# Fitting a helical minibinder to an archaeal thiamine-binding protein

The surface covered by this binder combined exposed β-strands, the side of a helix and the loops beside them, with hydrophobic side chains interspersed among charges and accessible backbone groups. It belonged to an archaeal thiamine-binding protein of the MTH1187 family.

Target sequence: MYIGFLIVSPLDKGPSLSRYVKKAVEAVRSSGLEYQVTPMGTVIQSEKLDDIFQCAKAAVEAVRNEGSDRISLTLKVDIRYDRDISMSSKLRSIDEA

Starting binder, 82 residues: SVEEEMYANFEAAEEYFAQRYASYKEQGYESVEEIIAMLEAEIAEDPGDLDSPFDREFAAIMKQRLILEKRYFERLLAKEQS

Predicted complex (target, then binder):
Amino acid sequence: MYIGFLIVSPLDKGPSLSRYVKKAVEAVRSSGLEYQVTPMGTVIQSEKLDDIFQCAKAAVEAVRNEGSDRISLTLKVDIRYDRDISMSSKLRSIDEA
Amino acid sequence: SVEEEMYANFEAAEEYFAQRYASYKEQGYESVEEIIAMLEAEIAEDPGDLDSPFDREFAAIMKQRLILEKRYFERLLAKEQS
């Protein structure tokens, strides 16, 4: 299981973030991955590493399609093969609320 | 926990804020004080009536991101004045 932390936002819109970041989050939701939105970014989880990268790409494309010409992408992935990791309890708590 | 995830990713957040500082300067903001004032205005802005639970939750989350960004610039300002 791979856990990624994703920050995507425009750099050419001053402090105006919500419109663009909302489109990025909608793209994450559409990917079908388990995810959690936090103030600094979106946590995402998949059994396939490629899904993490494709989700990040889709989030960037969503911000671009909303009209940004300069986009910040930060992606940190927790990669370990020595044990199973999961944020499923955290994701289920968010879904229940 | 969400807090544990945020602390584990603190370095990524710092790099992101530094990148936004560079972009603000490119956009013509001349001082950290000017940037803080701009962020305060954005934080204070009333989003109006939001009809969906998702829109309300998302607006609250984004306001918190602006507050965290303002704290970054407040730390920078303290360094400039020390």

All structures and shifts in binding described here came from computation, with no experimental measurement.

At the start, binder helix 2 ran across target strand residues F5, I7 and S9 to the target loop spanning P10 to P15. Helix 3 met the target's P15, while helix 4 covered the target helix around V21 and reached target residues P39 and M40. Each trial mutated the best design so far and was compared with it.

## Trial 1: E5->K and I61->M

The variant with E5->K and I61->M underperformed the starting design in silico and was dropped. Binder residue 5, previously without a stable partner, reached target I94. In helix 4, methionine extended the contact with target V37 to T38 and P39. Meanwhile, helix 2 lost contacts with target L11 and G14, which may have outweighed those gains.

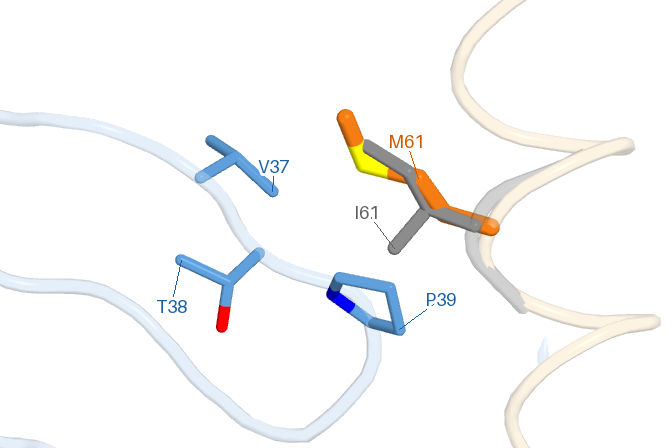
I61->M beside target V37, T38 and P39, with the old side chain in gray, the new one in orange and target residues in blue. These views use one predicted model apiece and draw its polar contacts as dashes; the text follows the consensus of the predictions, so the two can differ.

## Trial 2: N9->I

N9->I underperformed in silico and was not kept. In the loop before binder helix 2, both side chains lay against target F5. Isoleucine would ordinarily suit an aromatic neighbour, so the cost may have arisen farther away: binder R20 switched a backbone hydrogen bond from target G14 to K13, and binder Q27 lost its bond to target L11.

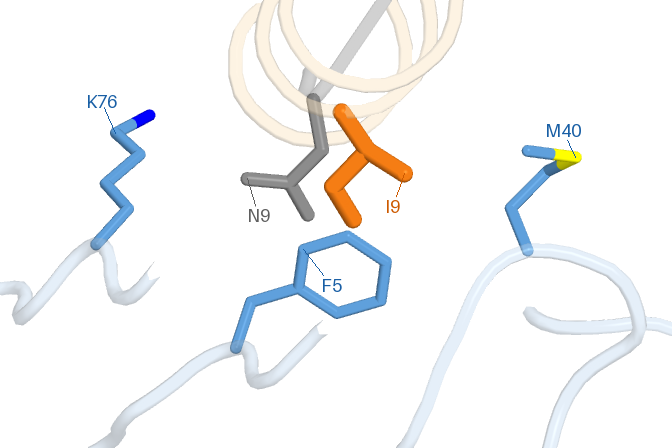
N9->I with target F5, M40 and K76.

## Trial 3: E42->Y and R65->I

Together, E42->Y and R65->I underperformed by a wide margin in silico and were discarded. E42 in binder helix 3 had rested on target P15, and R65 in helix 4 had hydrogen-bonded to the backbone of target P39. An isoleucine side chain cannot make that bond, but the variant could not be placed reliably on the target, leaving the cause uncertain.

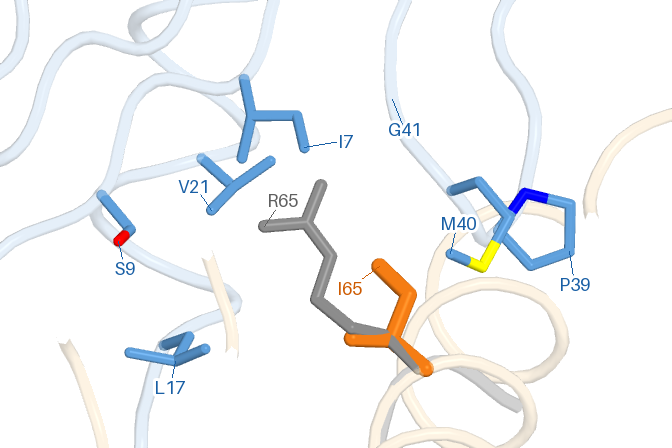
R65->I among target residues including L17, V21, P39 and M40.

## Trial 4: S1->V and F58->W

Pairing S1->V with F58->W gave a design that greatly underperformed in silico, so the starting design stayed. Binder S1 had only grazed target K90, whereas binder F58 had fitted against target S18, V21 and K22. The larger tryptophan ring may have crowded that helix, although no dependable model of the complex emerged to support this.

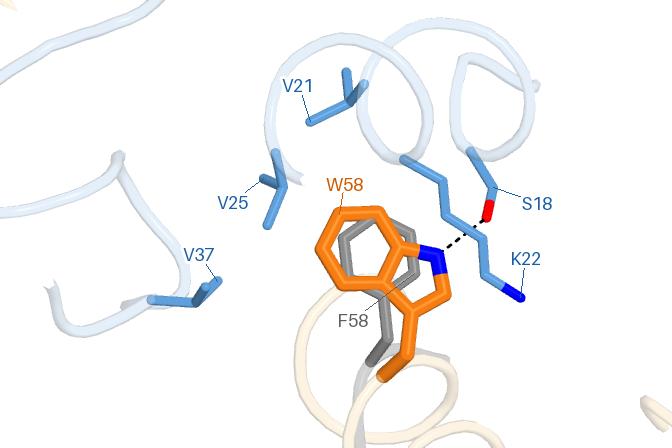
F58->W with target S18, V21, K22, V25 and V37.

## Trial 5: F17->M and E42->R

F17->M with E42->R underperformed heavily in silico and was set aside. F17 in binder helix 2 had brushed target M40, and binder E42 had contacted target P15. The new binding arrangement was too uncertain to interpret. Both replacements of E42 accompanied large setbacks, hinting that bulk was unwelcome there, but neither was tested alone.

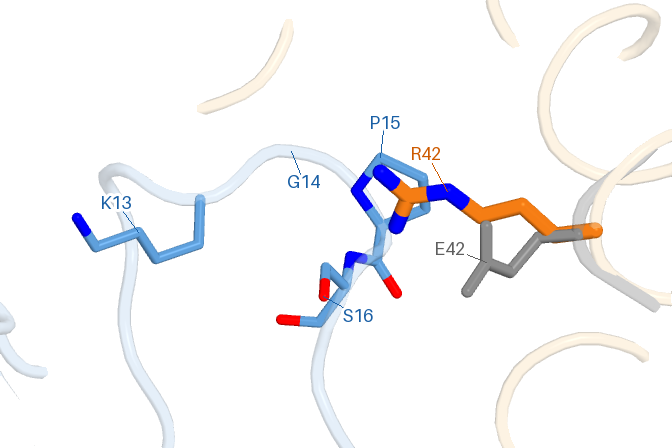
E42->R near target K13, G14, P15 and S16, with the variant superimposed on the earlier design's pose.

## Trial 6: M38->A

M38->A far outperformed the starting design in silico and became the best design so far. Alanine in helix 3 still touched target P15, as methionine had. Binder Y24 and L39 now joined it around that proline, and binder Q27 gained a hydrogen bond to the backbone of target K13. The smaller side chain probably let the target loop settle closer, outweighing lost contacts between binder A12 and target F5, and between binder Y16 and target S72.

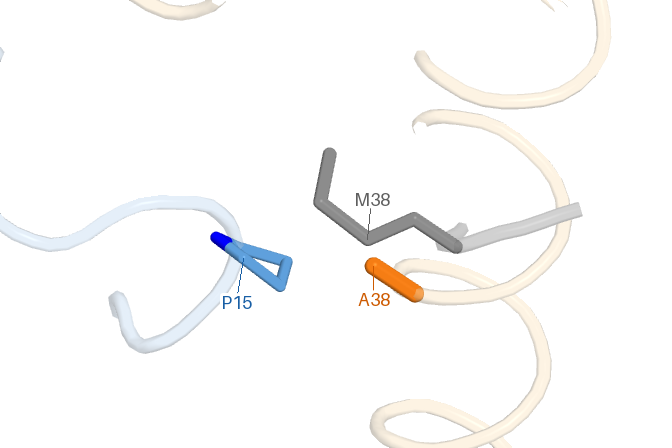
M38->A next to target P15.

## Trial 7: Q27->N and Q64->L

With Q27->N and Q64->L, performance in silico was essentially unchanged, and neither was retained. Q27 in binder helix 2 had hydrogen-bonded to the backbone of target L11, K13 and G14; the shorter asparagine reached only L11. Leucine in helix 4 preserved the contact with target P39. Binder R65 gained contacts with target P39 and M40, possibly offsetting the loss.

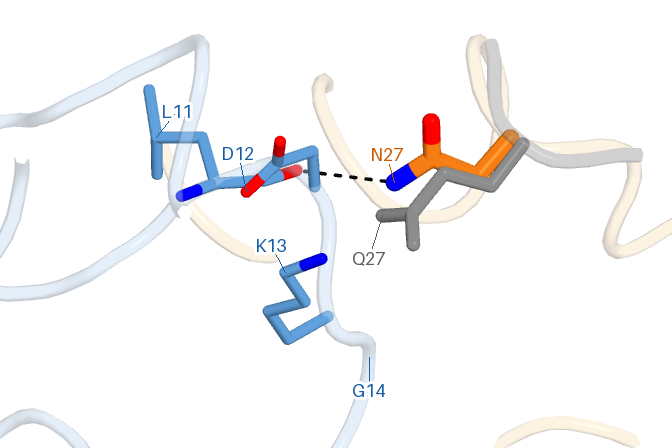
Q27->N alongside target L11, D12, K13 and G14.

## Trial 8: E5->S and A12->E

The combination of E5->S and A12->E outperformed the best design so far in silico, and both were carried forward. Neither position had held a consistent target contact in that design. Serine merely skimmed target K76, but the glutamate in helix 2 lay against this lysine and formed a salt bridge. Charge pairing was a plausible contributor, though the mutations were not separated and binder R65 also bonded to the backbone of target P39.

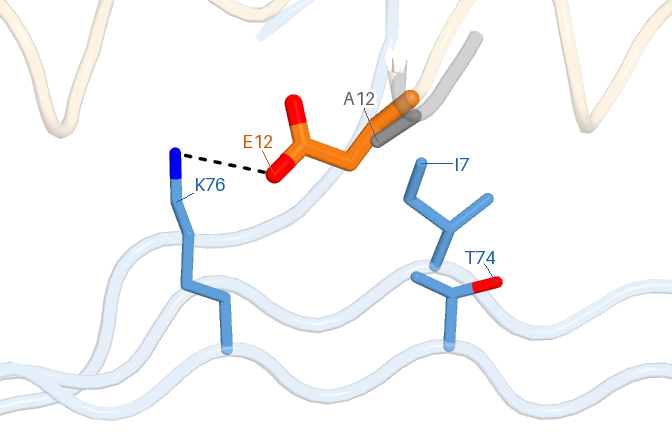
A12->E with target I7, T74 and K76.

## Trial 9: Y24->N and Y29->I

Y24->N and Y29->I together underperformed severely in silico and were rejected. Asparagine in helix 2 still met target G14 and P15, and isoleucine in the following loop turned a faint contact with P15 into a fuller one. However, binder R20 and Q27 lost backbone hydrogen bonds to target P10, L11 and K13. The tyrosines may have supported the geometry those bonds required.

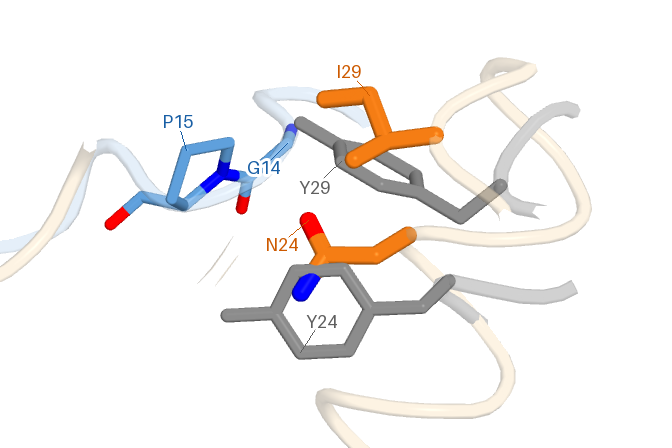
Y24->N and Y29->I beside target G14 and P15.

## Trial 10: F54->L and L66->D

A design carrying F54->L and L66->D, both in helix 4, sharply underperformed in silico and was abandoned. The phenylalanine had covered target K22, V25, R29, I94 and D95, whereas leucine scarcely reached R29. Aspartate gave up the hydrophobic contact with target L17, and the binder shifted. Losing the broad ring, placing a charge near nonpolar surface, or both could explain the result.

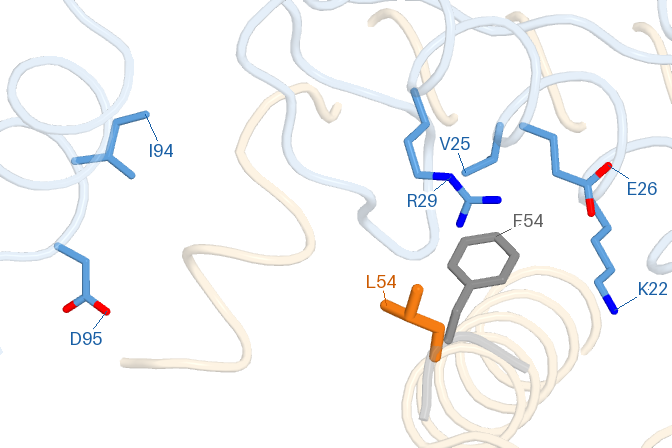
F54->L with target K22, V25, E26, R29, I94 and D95.

## Trial 11: S23->P and E57->D

S23->P with E57->D roughly matched the best design so far in silico and was not adopted. Proline, despite its tendency to disrupt helices, kept serine's contact with target L11. Shortening residue 57 in binder helix 4 removed a salt bridge to target R92 and packing against target I94, suggesting that these contributed little.

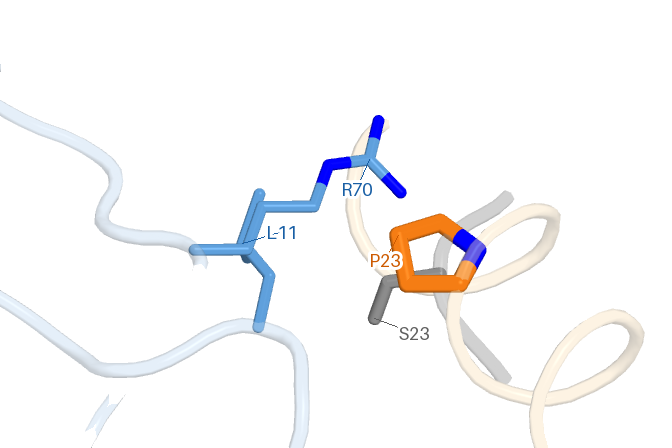
S23->P near target L11 and R70.

## Trial 12: S23->A

S23->A made no appreciable difference in silico, so serine remained. Alanine at this helix 2 position leaned on target L11, just as serine and proline had. The contact apparently did not depend on a hydroxyl group.

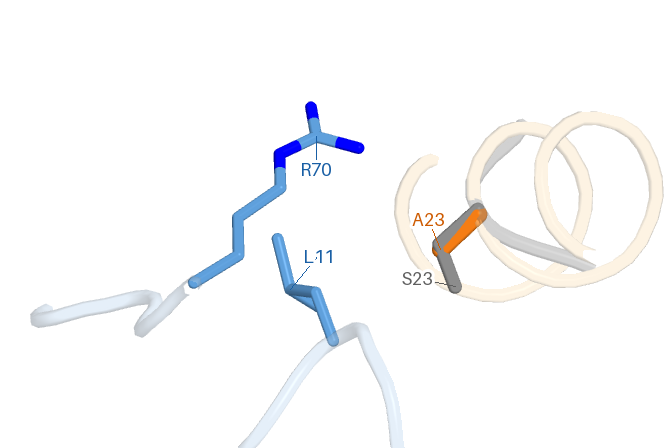
S23->A near target L11 and R70.

## Trial 13: K25->L

After K25->L, the design performed about as before in silico, and the mutation was left out. Neither lysine nor leucine at this helix 2 position engaged the target consistently, so the added hydrophobic surface presumably had nothing to pair with.

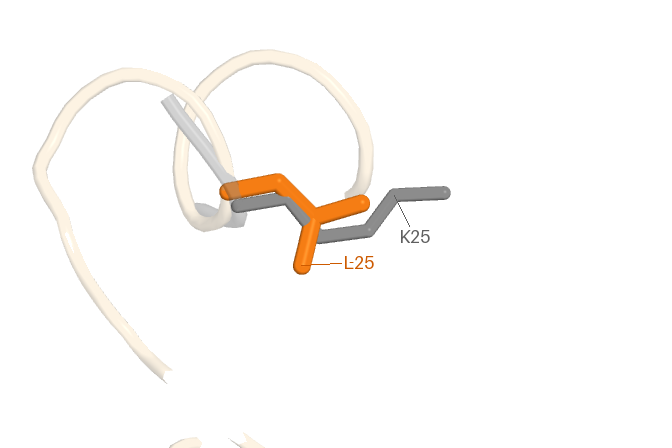
K25->L, with no target residue near enough to be drawn.

## Trial 14: E3->Y and E12->Q

E3->Y and E12->Q came out about level in silico and were not taken forward. Residue 3 in binder helix 1 had no lasting target contact in either form. Glutamine at position 12 lost the salt bridge to target K76 but settled against target F5. The charge thus seemed dispensable when another contact was available.

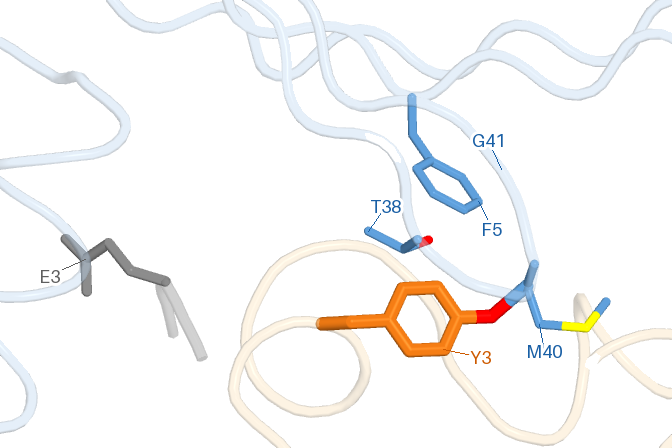
E3->Y with target F5, T38, M40 and G41, the old binder superimposed on the new pose.

## Trial 15: A8->L and Y16->Q

Combining A8->L with Y16->Q outperformed the best design so far in silico, and both were kept. Alanine in the binder's loop had lacked a steady partner; leucine reached target F5, I7 and M40, a hydrophobic patch suited to its branched side chain. Glutamine in helix 2 retained tyrosine's contacts with target I7 and M40, while exchanging packing on target S9 for a hydrogen bond to T74. Either mutation could have supplied the gain.

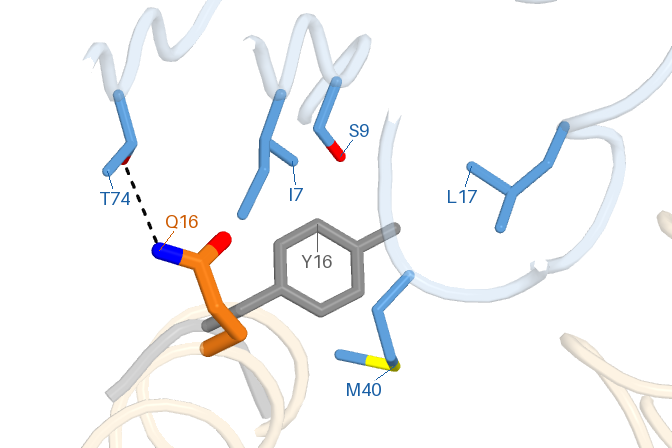
Y16->Q among target I7, S9, L17, M40 and T74.

## Trial 16: Y7->H and L68->F

The Y7->H and L68->F variant underperformed in silico and was dropped. Y7 in binder helix 1 had lain against target F5, V43 and K90, contacts that the smaller histidine did not sustain. Phenylalanine in helix 4 added target P39 to the existing M40 contact, but binder L8 lost target I7 and M40. Looser packing over the strands was a likely cost.

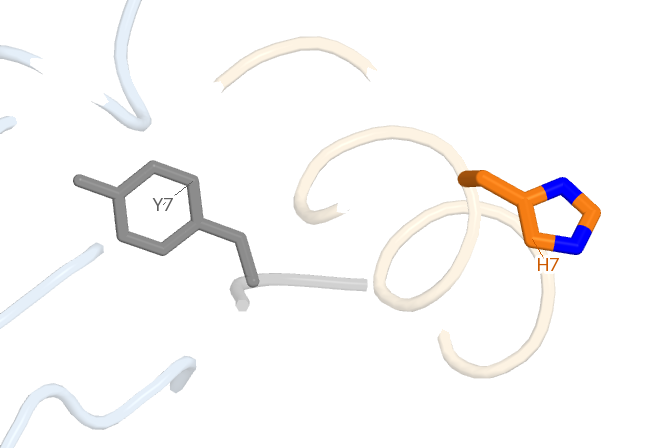
Y7->H, with the old binder superimposed on the new pose and no target residue near enough to be drawn.

## Trial 17: R20->N

R20->N underperformed in silico, so arginine stayed. From binder helix 2, it had hydrogen-bonded to target S9 and the backbone of P10 and G14, while resting against target L17. Asparagine made only glancing contact with target L11. Polarity alone appeared insufficient without arginine's reach and hydrogen-bond donors.

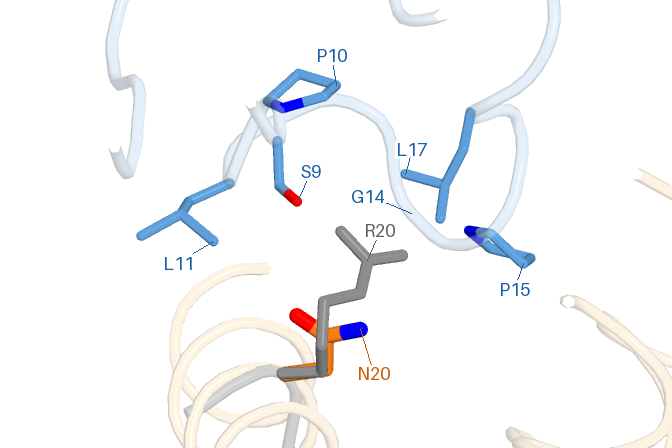
R20->N with target S9, P10, L11, G14, P15 and L17.

## Trial 18: E12->A and Q16->Y

E12->A and Q16->Y, both returns to starting residues, underperformed in silico and were not kept. Alanine forfeited the salt bridge and packing with target K76. Tyrosine hydrogen-bonded to target S9 instead of T74, and binder L8 lost target F5 and I7. The ring may have competed with that leucine for space, but its effect could not be separated from the loss of glutamate.

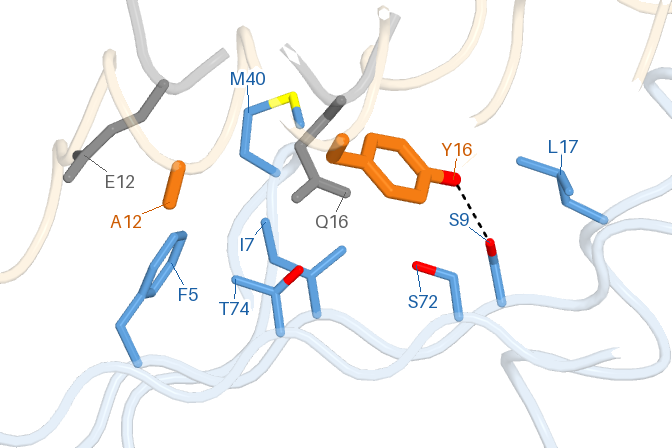
Q16->Y and E12->A with target residues including F5, I7, S9, M40 and T74.

## The resulting design

The best design overall came from trial 15 and carried E5->S, A8->L, A12->E, Y16->Q and M38->A. It far outperformed the start in silico, with a confidently predicted interface.

Final sequence: SVEESMYLNFEEAEEQFAQRYASYKEQGYESVEEIIAALEAEIAEDPGDLDSPFDREFAAIMKQRLILEKRYFERLLAKEQS

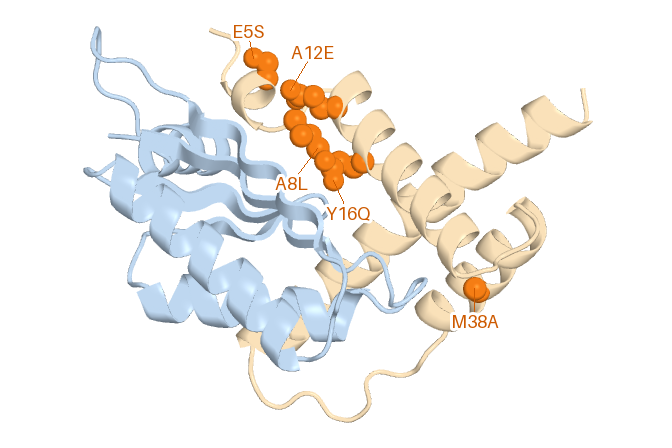
The whole final complex, with the target in pale blue, the binder in pale orange and side chains that differ from the start as orange spheres.

## What this target wants from a binder

The clearest preferences, drawn from single mutations, concerned the target loop from P10 to P15. The predictions favored a small side chain at binder position 38, with Y24 and L39 packing alongside it, and a long hydrogen-bond donor, arginine, at position 20.

Over the strands, they favored aromatic Y7 and aliphatic L8 in the binder against the hydrophobic patch around target F5. Glutamate or glutamine served at binder position 12, and glutamine at 16 reached target T74. Along the target helix, the favored designs kept binder F54 and F58, with nonpolar M62 and L66 nearby and R65 beside target P39 and M40. These preferences were less certain, resting on paired mutations or contacts alone. Binder positions 3, 23, 25 and 57 tolerated the changes tried.

The predictions disfavored asparagine at binder position 20 and isoleucine at 9. In paired mutations, they also disfavored replacing the binder's Y7, Y24, Y29, F54 or R65, enlarging E42 or F58, and putting a negative charge at 66. Added local packing tended not to help when it came at the expense of hydrogen bonds to the target's loop.